A binding site that mixes exposed aromatic rings with charged groups poses a double problem: a partner must cover the greasy surfaces while satisfying the polar atoms between them. The target here is such a case, a mannosylglycerate hydrolase MGH1-like glycoside hydrolase domain-containing protein from Clostridiaceae, and its partner is an 87-residue minibinder. All structures and binding effects are predictions from scoring modelled interfaces, and none is measured.

Target sequence: MYDIKTGYYYDLQINQDKYKLLVNRGKGTEGFIPLWANISTKEQAKAVRDNVMDENKFNTFMPIPTVSKDNPKYDPNRYWRGPVWLDQALFLIEGLRNYGYYEDAKLIAYKLFNNAKGLTGSDPIRENYNPETGEGLHATNFSWSAVAYYLIYTEVL

Starting binder: HHHHFSERSRRLIELVKKILEDFDDAFKFIDDEEDAQMAAKWLVLLIMKIARKNKDPEAREEVRELMRNSGNPEIRRILEYLEEFAQ

The binder meets the site with its first two helices and the loop joining them. Each mutant is built on, and compared with, the best design so far, called the template.

What happens when the binder receives F29Y in helix 1 and L46I in helix 2?

Prediction: The pair weakens binding. Tyr29 settles against target Tyr79, which phenylalanine only grazes. Ile46 trades the target's Asp87 and Trp144 for Phe91 and Val147, and binder Asp35 loses its packing on target Trp80. Leaving Trp144 may be costly, but neither substitution is tested alone.

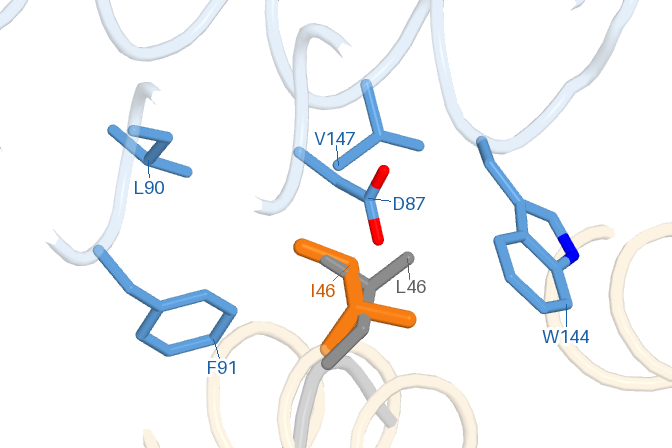
L46I near target Asp87, Phe91, Trp144 and Val147, with the old side chain gray, the new one orange and target residues blue. These views use one predicted model apiece and draw its polar contacts as dashes; a bond that most other predictions lack is treated as absent in the text.

How does K53H, further along helix 2, compare?

Prediction: Affinity is essentially unchanged. Lys53 forms a salt bridge with target Glu155, while the shorter, mostly neutral histidine finds no lasting partner. That bridge seems to contribute little.

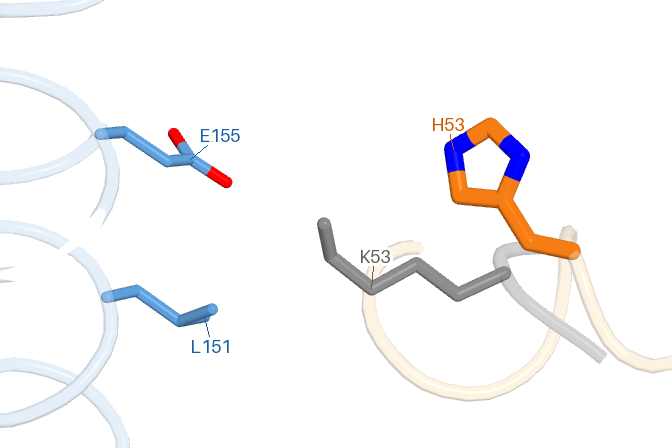
K53H beside target Leu151 and Glu155.

What does D22L do in helix 1?

Prediction: Binding weakens sharply. Binder Asp22 rests on target Phe142 and hydrogen-bonds to both the side chain and backbone of target Ser143. Leucine is similar in size but cannot make those bonds, and the mutant has no reliable bound model.

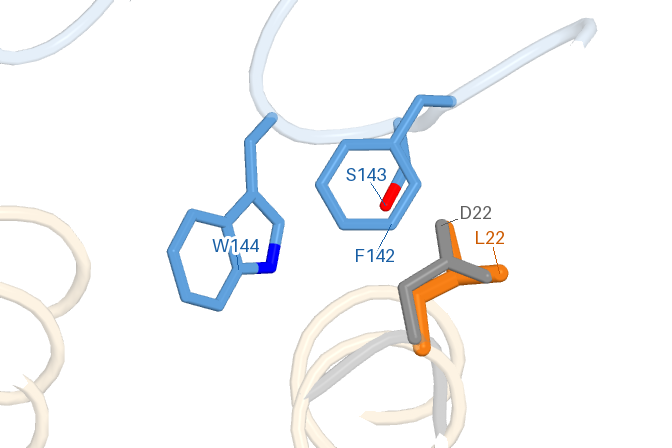
D22L laid onto the template's pose, near target Phe142, Ser143 and Trp144.

And an aromatic ring at that position, D22F?

Prediction: This mutant is far inferior by the score. A ring could in principle stack on target Phe142, but it offers Ser143 no hydrogen-bond partner. Again the binder cannot be placed with confidence.

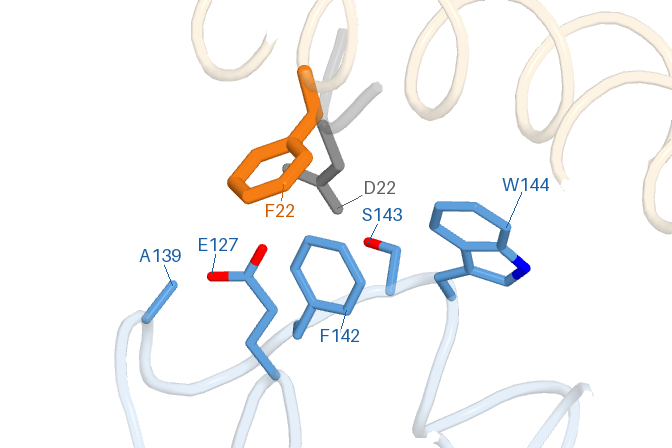
D22F with target Glu127, Phe142, Ser143 and Trp144.

What follows from pairing D22N with K53R?

Prediction: Affinity falls. Asn22 preserves aspartate's contacts with target Phe142 and Ser143, while Arg53 keeps the bridge to target Glu155 and adds packing on Leu151. The contacts do not explain the decline. A neutral amide may bond less strongly than a carboxylate, though arginine could also be responsible.

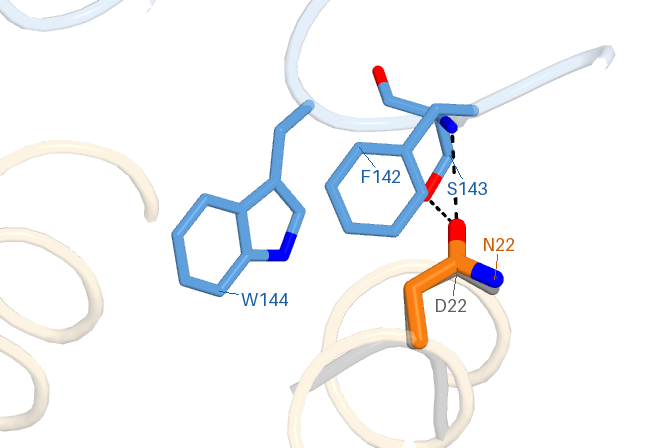
D22N beside target Phe142, Ser143 and Trp144.

How does the binder respond to F23W in helix 1 with D32F in the loop?

Prediction: The mutant roughly ties with the template. Trp23 lies on target Trp144 as phenylalanine does, and Phe32 packs against target Arg81 in place of a salt bridge. Binder Glu34 loses its bridge to target Arg25, while binder Ala26 gains a backbone hydrogen bond to target Tyr79. Gains and losses may cancel.

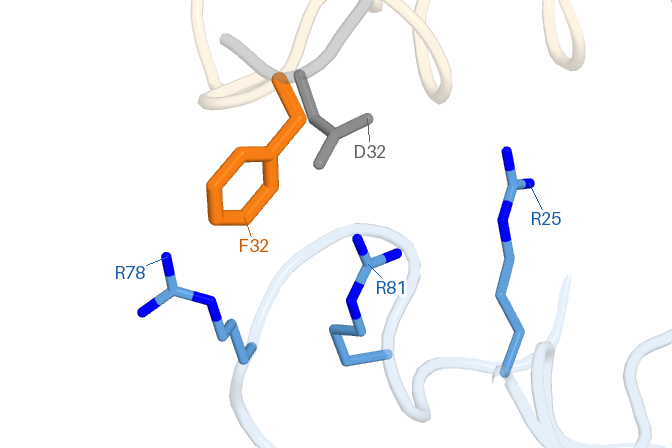
D32F among target Arg25, Arg78 and Arg81.

What is the effect of L45M in helix 2?

Prediction: Binding strengthens, and this mutant becomes the template. Methionine touches the same target residues as leucine, Ile33, Trp36 and Phe91, but its flexible, unbranched chain may fit them more closely. A helical turn away, binder Lys49 gains packing on target Leu151 and a salt bridge to Glu155.

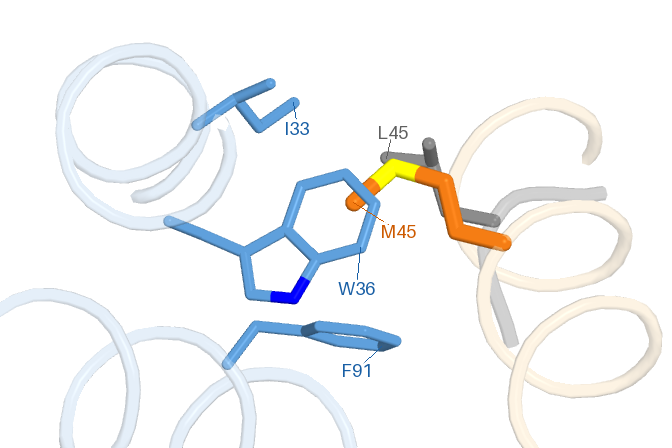
L45M against target Ile33, Trp36 and Phe91.

With Met45 in place, what comes of W42F in the same helix?

Prediction: The substitution neither helps nor hurts appreciably. Phenylalanine retains tryptophan's contacts with target Thr29, Ile33, Gln88 and Phe91. Despite some shifts elsewhere, the smaller ring appears to cover this patch adequately.

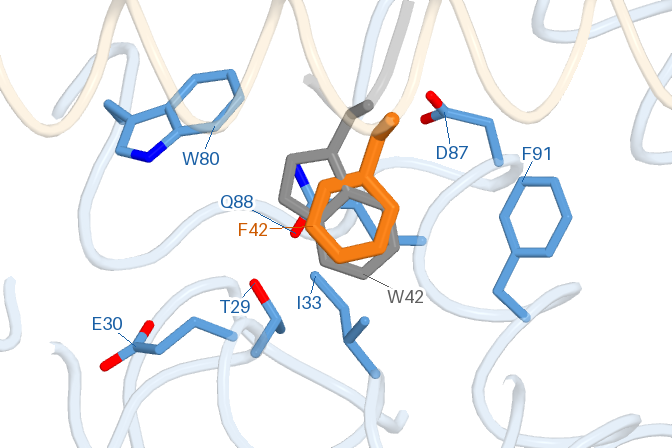
W42F near target Thr29, Ile33, Gln88 and Phe91.

What if helix 1 takes both D22Y and A26Y?

Prediction: Affinity drops steeply, and no dependable pose emerges. Tyrosine displaces the aspartate that bonds to target Ser143, and also an alanine lying just within reach of target Tyr79, Trp85, Glu127 and Phe142. Losing Asp22 could be enough, so Tyr26 cannot be judged separately.

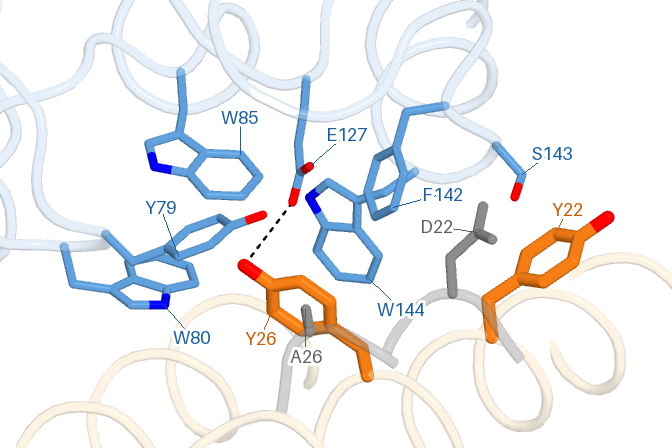
D22Y and A26Y near target Tyr79, Trp85, Phe142 and Ser143.

Where does D22T, combined with E34V in helix 2, leave the binder?

Prediction: It is much inferior by the score. Thr22 still touches target Phe142 but, despite its hydroxyl, makes no hydrogen bonds to Ser143. Val34 packs on target Leu22 and Arg25, giving up glutamate's salt bridge to the latter. Either loss may contribute, and the first echoes earlier mutants.

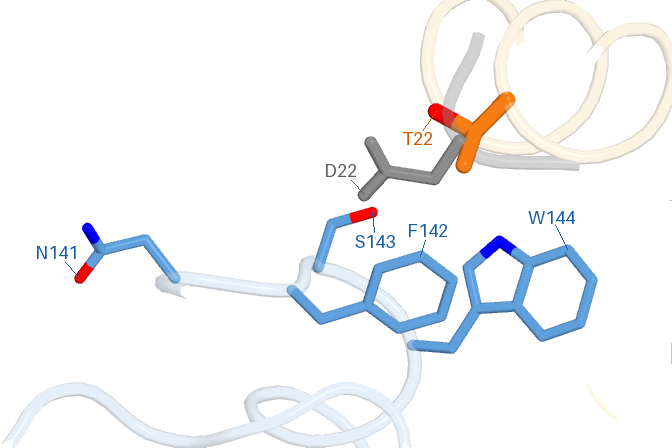
D22T beside target Phe142, Ser143 and Trp144.

How do D35W and K49L, both in helix 2, affect the interface?

Prediction: Together they are expected to hurt. Trp35 packs on target Arg25, Val67, Trp80 and Arg81 but forfeits aspartate's bridges to the arginines. Leu49 touches target Trp36 and Phe91, abandoning lysine's packing on Leu90 and Leu151 and its bridges to Glu94 and Glu155. The new packing apparently fails to repay these losses, whose shares remain unknown.

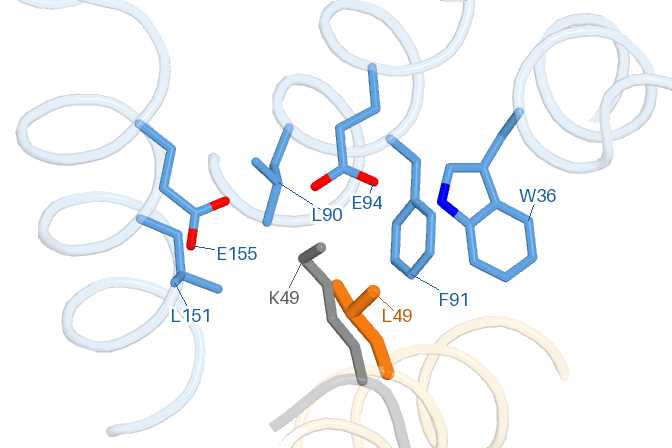
K49L near target Trp36, Phe91, Glu94 and Glu155.

What about M38L, early in helix 2?

Prediction: Affinity stays about level. Both side chains lean on target Glu30, so this spot seems indifferent to which supplies the contact.

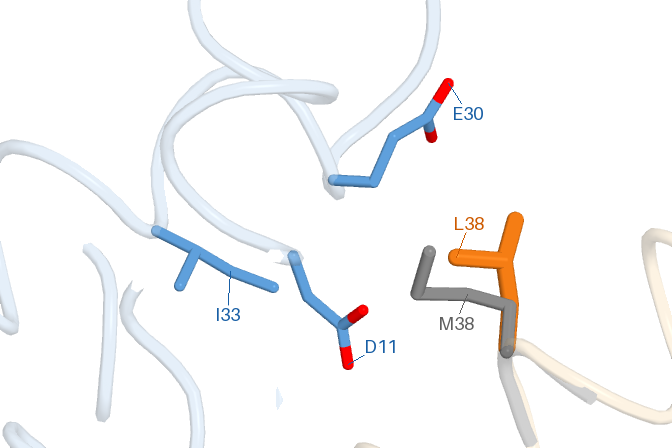
M38L with target Asp11, Glu30 and Ile33.

What does L46R bring to helix 2?

Prediction: It greatly weakens binding and leaves no trustworthy model of the complex. Binder Leu46 packs on target Asp87 and Trp144. Although Asp87 offers an opposite charge, arginine is probably too long and polar for these largely hydrophobic surroundings.

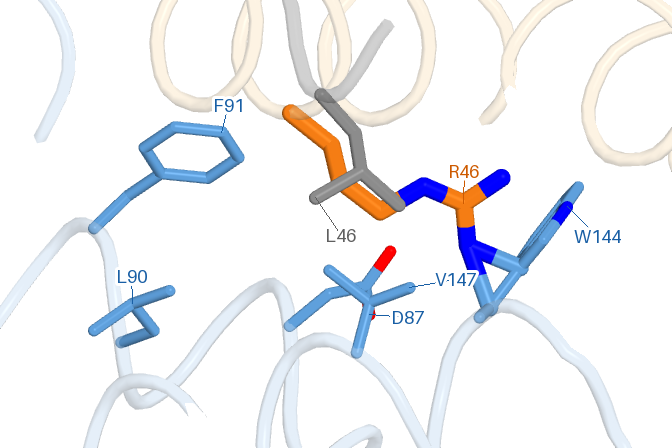
L46R among target Asp87, Phe91, Trp144 and Val147.

How does W42S fare?

Prediction: The substitution hurts. Serine hydrogen-bonds to target Asp87 and Gln88 but gives up the ring's packing on Thr29, Ile33, Gln88 and Phe91. Since phenylalanine is tolerated, broad nonpolar coverage looks like this position's main job.

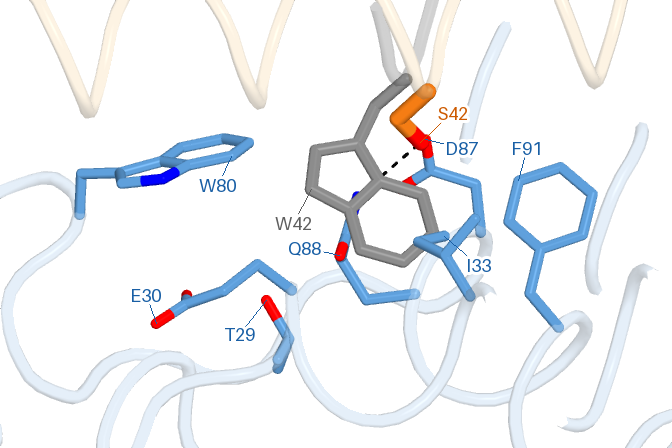
W42S near target Ile33, Asp87, Gln88 and Phe91.

What changes with I30L in the loop?

Prediction: Affinity rises, and Leu30 joins Met45 in the template. Isoleucine packs on target Tyr79, whereas leucine, branching further from the backbone, also reaches Trp80. Binder Leu46 additionally picks up target Phe91. Fuller coverage of these rings plausibly explains the gain.

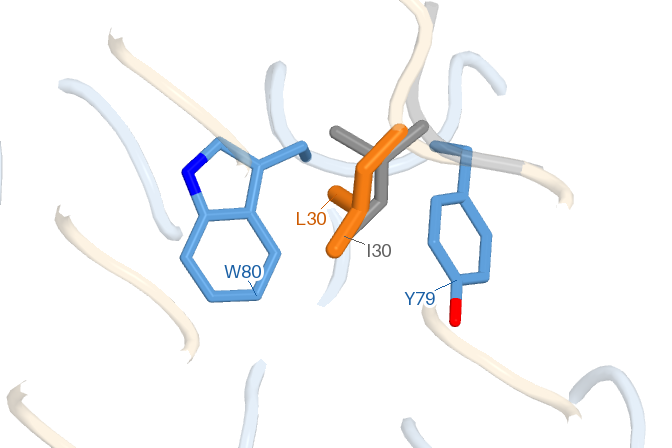
I30L against target Tyr79 and Trp80.

What results from A26V and F29M together in helix 1?

Prediction: The mutant is superior by the score, and both substitutions enter the template. Where alanine merely brushes the target, Val26 nestles among its Tyr79, Trp85, Phe142 and Trp144. Met29 keeps phenylalanine's contact with target Tyr79. Filling the aromatic hollow is an attractive explanation, but valine's share is not isolated.

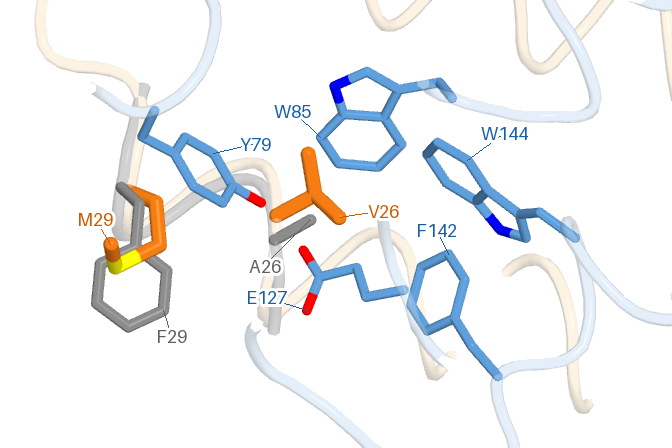
A26V and F29M with target Tyr79, Trp85, Phe142 and Trp144.

How does the template take A39Y in helix 2?

Prediction: Binding is much weaker. Alanine rests on target Trp80; tyrosine keeps that contact, adds packing on Trp85 and hydrogen-bonds to Trp85 and Gln88. Binder Trp42, however, loses touch with target Trp80. The new contacts do not explain so large a decline, which may reflect crowding.

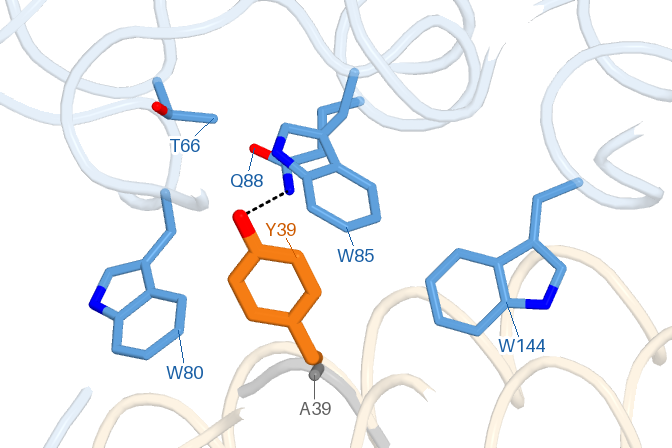
A39Y among target Trp80, Trp85, Gln88 and Trp144.

The best design overall carries A26V, F29M, I30L and L45M. Its interface is modelled with confidence, and its predicted binding is far stronger than that of the starting binder.

Final binder: HHHHFSERSRRLIELVKKILEDFDDVFKMLDDEEDAQMAAKWLVMLIMKIARKNKDPEAREEVRELMRNSGNPEIRRILEYLEEFAQ

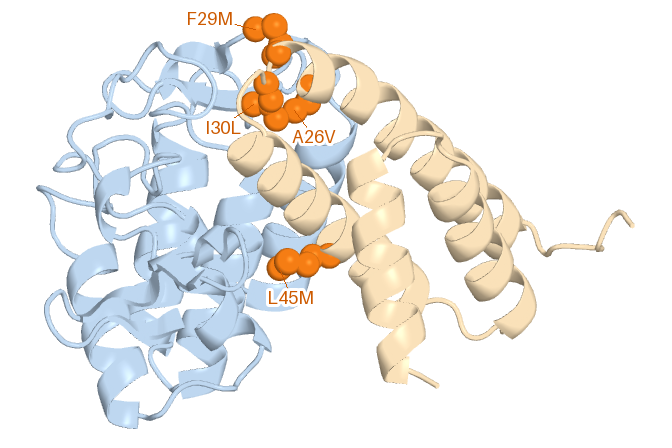
The final complex, with the target pale blue, the binder pale orange and side chains that differ from the start as orange spheres.

For this target, the predictions favor a polar anchor combined with well-fitted hydrophobic packing. Binder position 22 is best left as aspartate, bonded to target Ser143. Along the target's aromatic loops, they favor leucine at binder position 30, valine at 26 together with methionine at 29, and a small alanine at 39. Against the target's helices, the binder does best with an aromatic ring at 42, methionine at 45 and leucine at 46.

Among the charges, the models support keeping binder Asp35 facing target Arg25 and Arg81, and binder Lys49 facing target Glu94 and Glu155, although these are tested only jointly. Binder positions 38 and 53 show some latitude. The predictions argue against losing the hydrogen bonds at binder position 22, placing arginine at 46, shrinking 42 to serine or forcing a large ring into 39, even when it adds contacts.